# Fitting a two-helix minibinder to EspC

The target is EspC, an excreted virulence factor from Nocardia: MADQDFHVVPEALKLEAEEIRQTSGHWDAAKDKIQGTPMDLNALGSFGKDNAAKFNLATARLATKLREGSASIQSAADGLKTCANHFEGLDADYYRKFGYIDAQLGY

The starting binder has 74 residues: SLEFIEDVKADIREVIDILKQIQKNAKEKEKEGDDDDDEEKEEIKEYLKKAESKEQFLETVLEEVVDIEKALKS

The site is mostly helical. Target residues I20, T23 and W27 mark one end, I34, F55 and L62 lie in the middle, and a loop carrying M39, L44 and F47 forms the other end. All structures and effects here are computed, not measured in the lab. Each candidate is made from the best design so far, called the reference, and compared with it.

## The target loop and the first helix

The first candidate combines K29Q and Y47F. In this variant, the predicted bond with the target is far weaker than in the reference. Binder K29 originally rests on target L44, while Y47 lies against target M39, D40, A43 and L44 and hydrogen-bonds to the D40 backbone. Phenylalanine lacks the hydroxyl for that bond, but the variant cannot be placed reliably on the target, so the cause is uncertain.

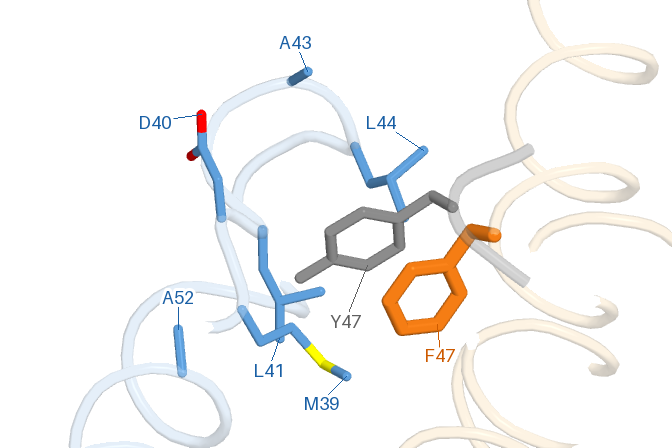
Binder Y47F near target M39, D40 and L44, with the old side chain gray, the new one orange and target residues blue. Only one of the repeated predictions is pictured each time, with dashes for its possible hydrogen bonds; the discussion ignores those that don't recur across predictions.

If V15A and I68D go ahead, the reference is predicted to be outperformed. Binder A15 keeps valine's contact with target F55 but gives up A58 and T59. At binder position 68, aspartate still touches target T23 and replaces packing against W27 with a hydrogen bond. Binder L58 also gains target F55, while binder I22 loses target M39 and F55. The polar bond or a closer fit may help. Both mutations are carried forward.

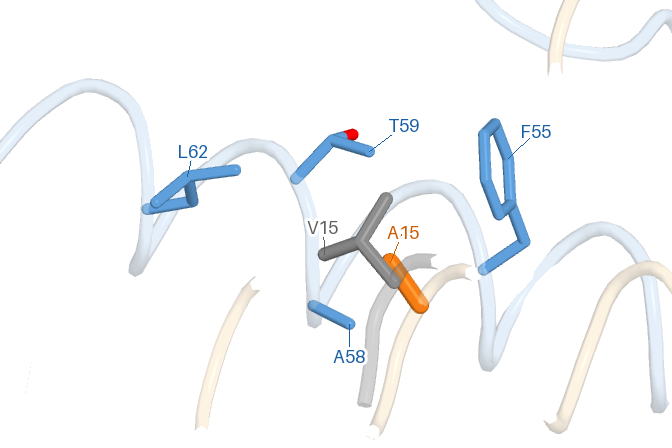
Binder V15A beside target F55, A58, T59 and L62.

When I22V and K54E are introduced into this new reference, predicted binding is weakened. Valine keeps isoleucine's contact with target N51. Binder K54, however, lies along target M39 and F55 and hydrogen-bonds to the T37 backbone, whereas glutamate only grazes them. Being shorter and unable to donate that bond, it is the likelier cause.

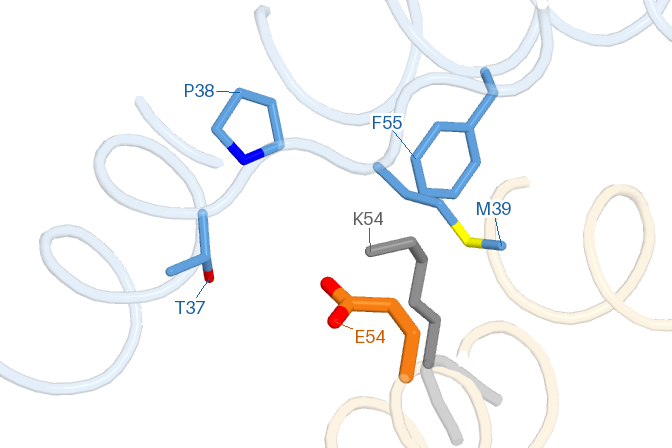
Binder K54E with target T37, M39 and F55.

In the D11T and N25L variant, the modelled bond is weaker than in the reference. Threonine still touches target L62 and K65 but loses aspartate's salt bridge to K65. Binder D7 picks up a bridge to that lysine, and L25 settles against target F47, which asparagine only skimmed. These gains apparently do not compensate.

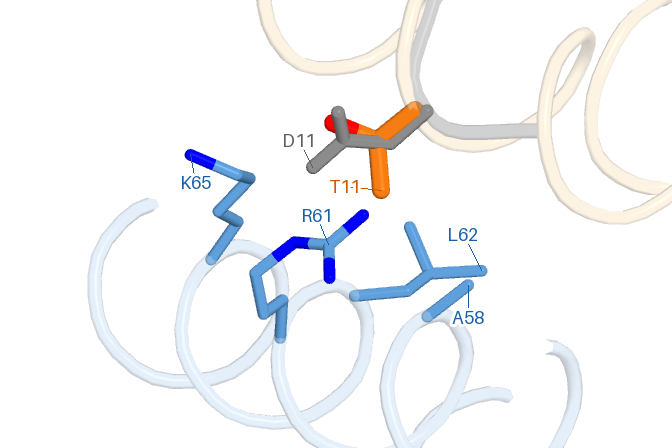
Binder D11T near target R61, L62 and K65.

If Y47F and L72E go ahead, the reference is expected to remain the better binder by far. Binder F47 keeps tyrosine's packing against target M39, A43 and L44. At the opposite end, binder L72 covers target I20 and I73, while glutamate finds no lasting partner. A charge probably suits that hydrophobic patch poorly, and the first helix loses some packing too.

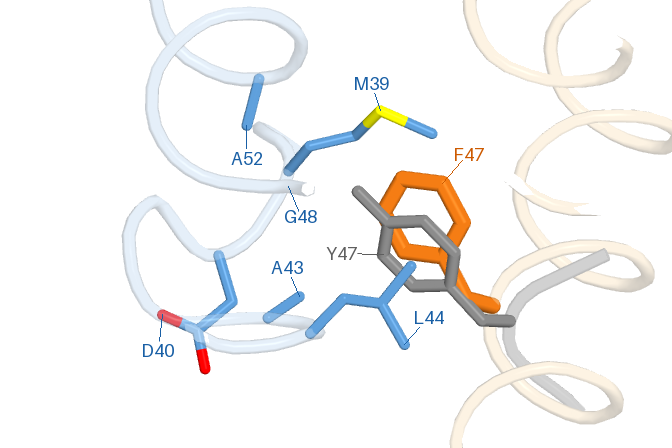
Binder Y47F among target M39, A43 and L44.

When L19W and Y47I are introduced, computed binding is greatly weakened. In the reference, binder L19 meets target F55 and binder Y47 lies on the target loop. Tryptophan may crowd its site, and branched isoleucine may cover the loop less well than a ring, but there is no dependable model of the complex to check either idea.

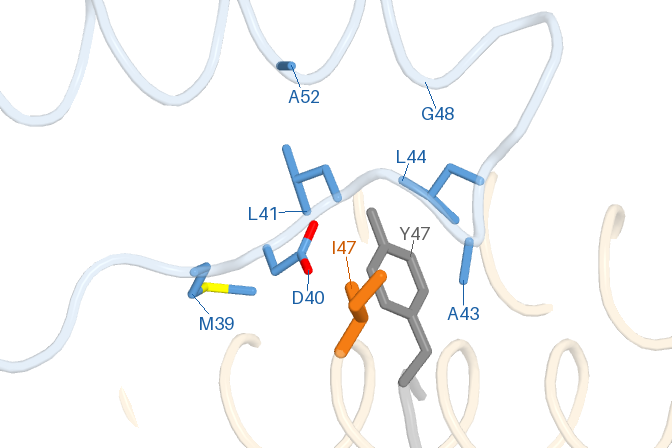
Binder Y47I alongside target M39, A43 and L44.

## The middle of the site and the neighboring loop

In the K29N and F57E variant, predicted binding is weaker than in the reference. Binder K29 rests on target F47, and binder F57 on target K33 and I34. Both replacements hardly reach the target. Although glutamate might seem a natural partner for K33, no salt bridge appears, so lost packing is a plausible explanation.

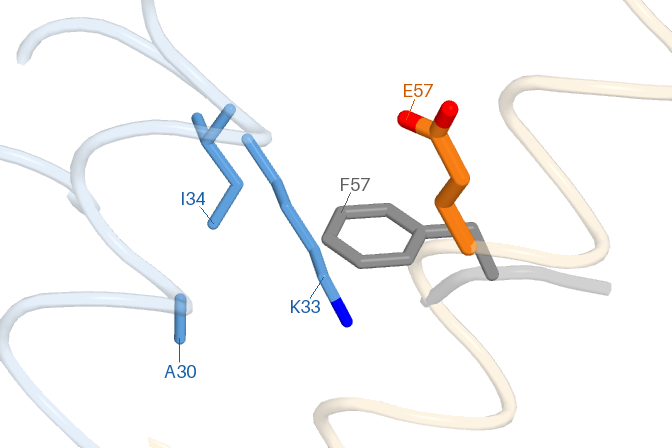
Binder F57E facing target A30, K33 and I34.

If Y47E and K54F go ahead, the reference is predicted to stay the better binder. Of tyrosine's partners, binder E47 retains only target A43. Binder F54 meets target I34 and F55 but gives up lysine's M39 contact and its hydrogen bond to T37. Binder I44 also leaves target L44, which suggests a looser hold on the whole loop.

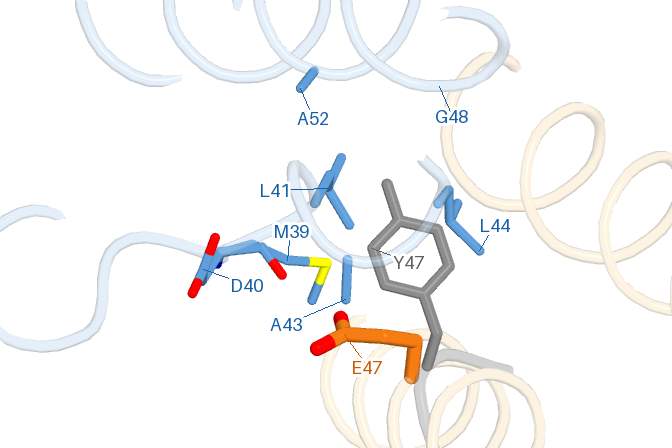
Binder Y47E near target M39, D40, A43 and L44.

When A26D and E64D are introduced, modelled binding falls sharply. Binder A26 only brushes target F47, and binder E64 has no consistent partner, so the old contacts explain little. The variant's position on the target is unresolved. Aspartate is less comfortable in a helix than alanine or glutamate, which could contribute.

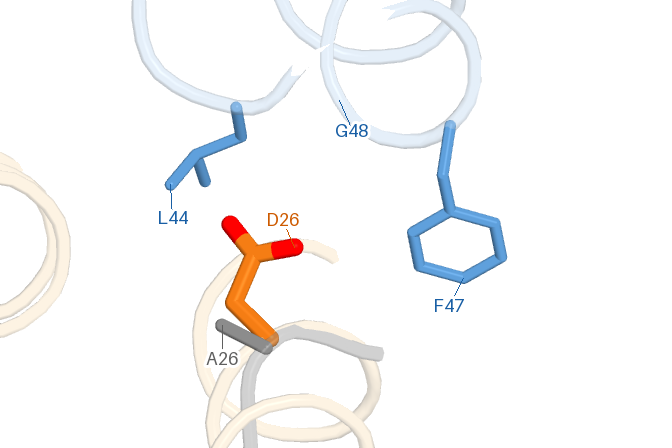
Binder A26D beside target L44, F47 and G48.

In the I22K and K54R variant, the predicted bond is much weaker than in the reference. Binder I22 had touched target N51, while binder K54 reached target T37, M39 and F55. No trustworthy arrangement emerges for the variant. A new charge near the hydrophobic loop may be to blame, as may arginine's bulkier tip.

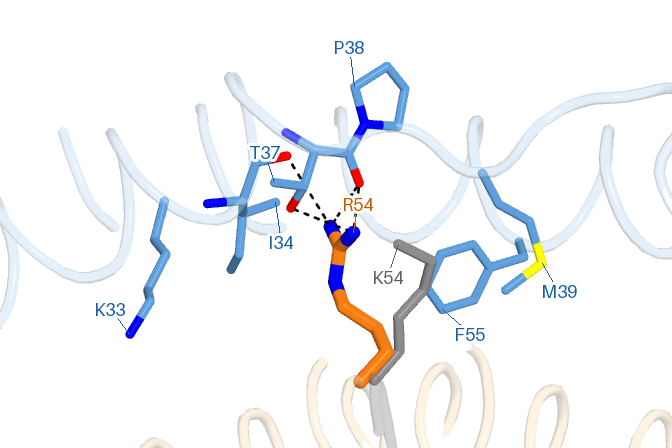
Binder K54R with target I34, T37, M39 and F55.

## The edges of the interface

If F57Y and A71F go ahead, the variant is expected to outperform the reference. Binder Y57 keeps target K33 but loses I34. Binder A71 had no regular partner, whereas phenylalanine reaches target E19 and I20. Binder D68 also gains a hydrogen bond to target H26, and binder V8 meets target K65. The added aromatic packing plausibly extends the interface, though neither mutation is tested alone. Both join the reference.

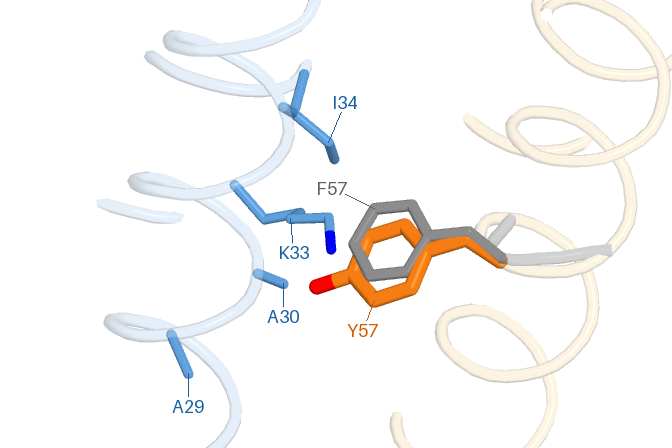
Binder F57Y next to target A30, K33 and I34.

When N25E and D67K are introduced into the updated reference, predicted binding is essentially unchanged. Binder E25 hydrogen-bonds to target N51, which asparagine touched only lightly, and binder position 67 stays off the target. An exposed hydrogen bond may add little because water competes for it. Neither mutation is kept.

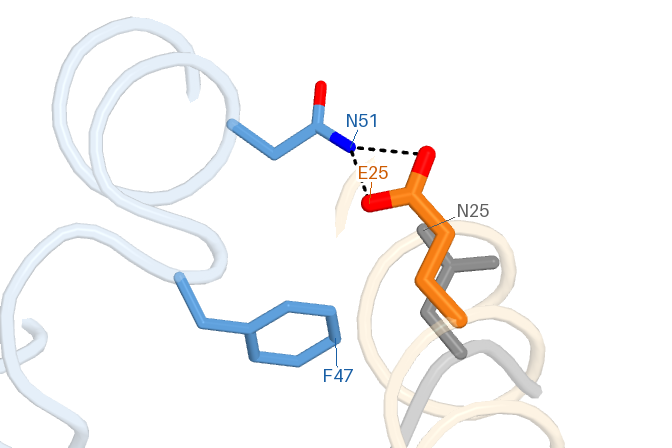
Binder N25E near target F47 and N51.

## The central patch and the two ends

In the L19F and E43D variant, computed binding is far weaker than in the reference. Phenylalanine meets target M39 and F55 just as leucine does, and binder position 43 still only skims target L44. Farther away, binder F4 shifts from target K65 to S72. These modest changes do not explain so large a loss.

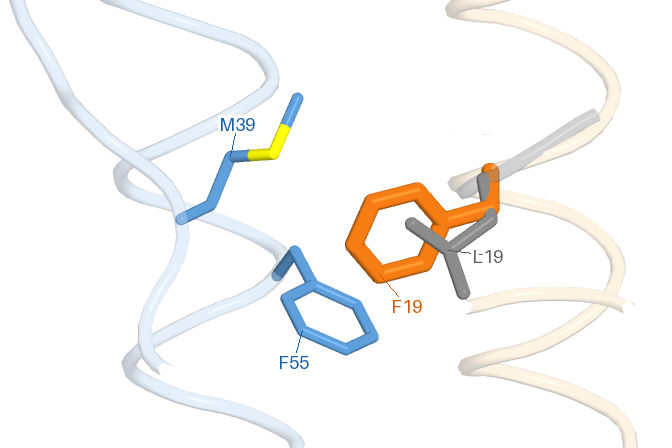
Binder L19F beside target M39 and F55.

If I44M and D68N go ahead, the reference is predicted to be much the better binder. Methionine preserves the contact with target L44. Binder N68 stays against target T23 but loses aspartate's hydrogen bonds to H26 and W27, and binder L72 slips off target I73. A charged carboxylate probably accepts bonds from those rings better than a neutral amide does.

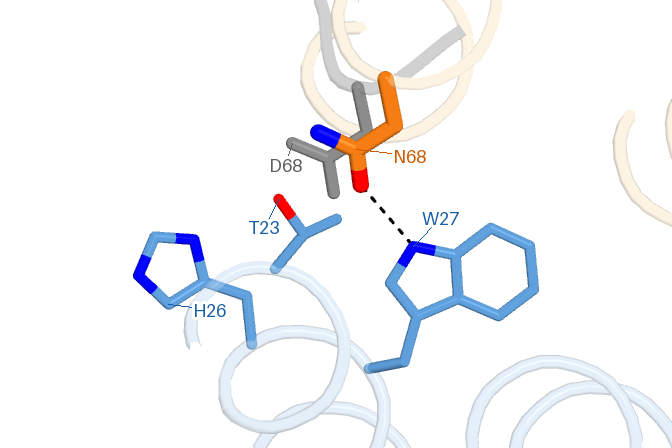
Binder D68N with target T23, H26 and W27.

When I22L and Y47S are introduced, modelled binding is severely weakened. Leucine keeps target N51 and adds L44 and G48, but serine holds only target L44, giving up M39 and A43. Binder D68 also loses its bond to target H26. Extra contacts from a neighbor do not seem to replace the tyrosine ring.

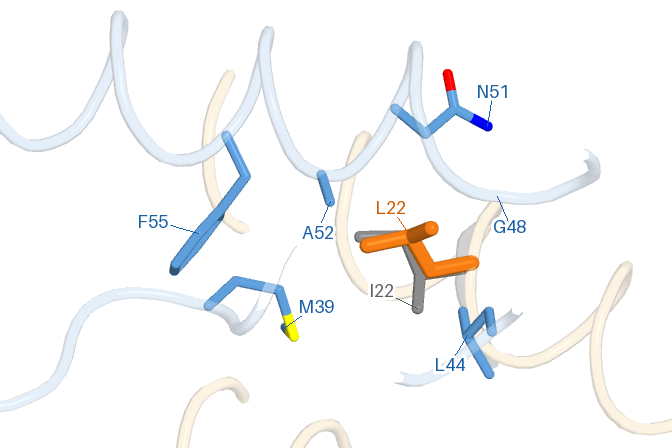
Binder I22L near target L44, G48 and N51.

In the I22K and Y47F variant, the expected bond is far weaker than in the reference. The original side chains touch target N51 and the loop at M39, A43 and L44, but the new complex is too uncertain to read. Each mutation has already appeared in another pair with a large loss, which casts suspicion on both without separating them.

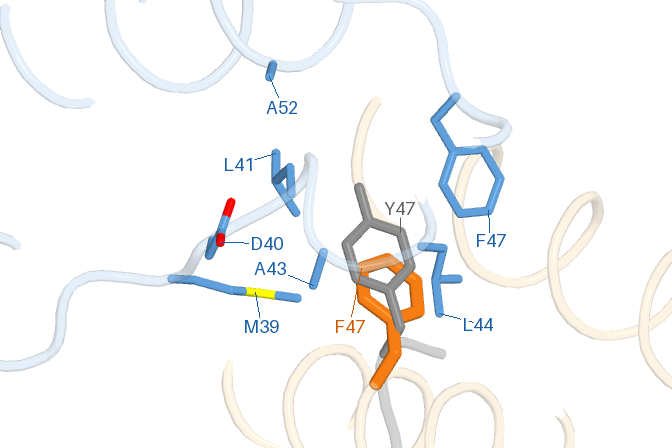
Binder Y47F with target M39, A43, L44 and F47.

If A15R and F71Y go ahead, the reference is predicted to bind far better than the variant. Binder Y71 keeps the packing against target E19 and I20 and adds a hydrogen bond to E19. Arginine meets target A58 and L62 instead of alanine's partner F55, and binder L58 loses that target ring too. A long, charged side chain may be disturbing the close fit at the center.

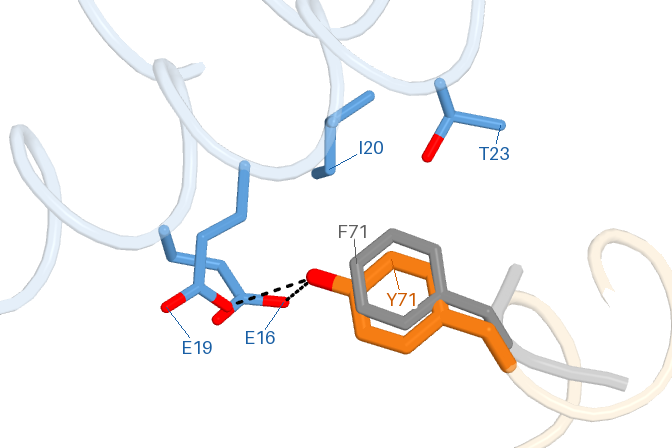
Binder F71Y beside target E16, E19 and I20.

When Y47S and F71Y are introduced, predicted binding is weakened. Binder S47 touches target L44 and hydrogen-bonds to the A43 backbone but loses M39, while binder I44 leaves target L44. Binder Y71 keeps target I20 and trades packing against E19 for a hydrogen bond. The new polar bonds apparently cannot repay the lost packing.

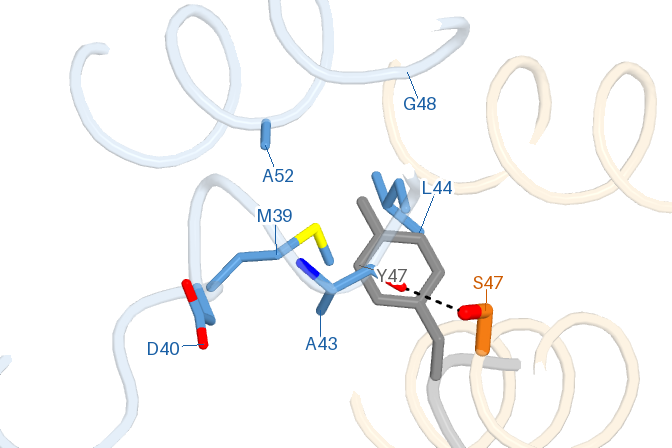
Binder Y47S among target M39, A43 and L44.

## The whole interface

The best design carries V15A, F57Y, I68D and A71F, and is predicted to bind far better than the start: SLEFIEDVKADIREAIDILKQIQKNAKEKEKEGDDDDDEEKEEIKEYLKKAESKEQYLETVLEEVVDDEKFLKS

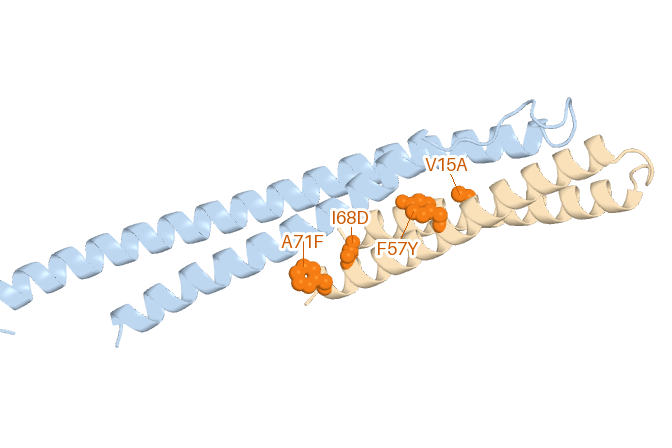
The final complex, with the target pale blue, the binder pale orange and side chains that differ from the start as orange spheres.

Because mutations come in pairs, preferences at single positions are inferences. At the center, the predictions favor a small residue at binder position 15, with L19 and L58 around target F55. On the first helix, the favored design keeps acidic D11 and E14 opposite target K65 and R61. Toward the target loop, the predictions favor binder I22, a lysine at 54 to reach the target T37 backbone, and tyrosine at 47 to cover target M39, A43 and L44. Every candidate that replaces this tyrosine fares worse.

Farther along the binder's second helix, they favor an aromatic ring at 57 against target K33, aspartate at 68 for target H26 and W27, and hydrophobic F71 and L72 around target I20. They argue against bulky side chains at binder positions 15 and 19, and against introducing charge at 22, 26, 47, 57 or 72.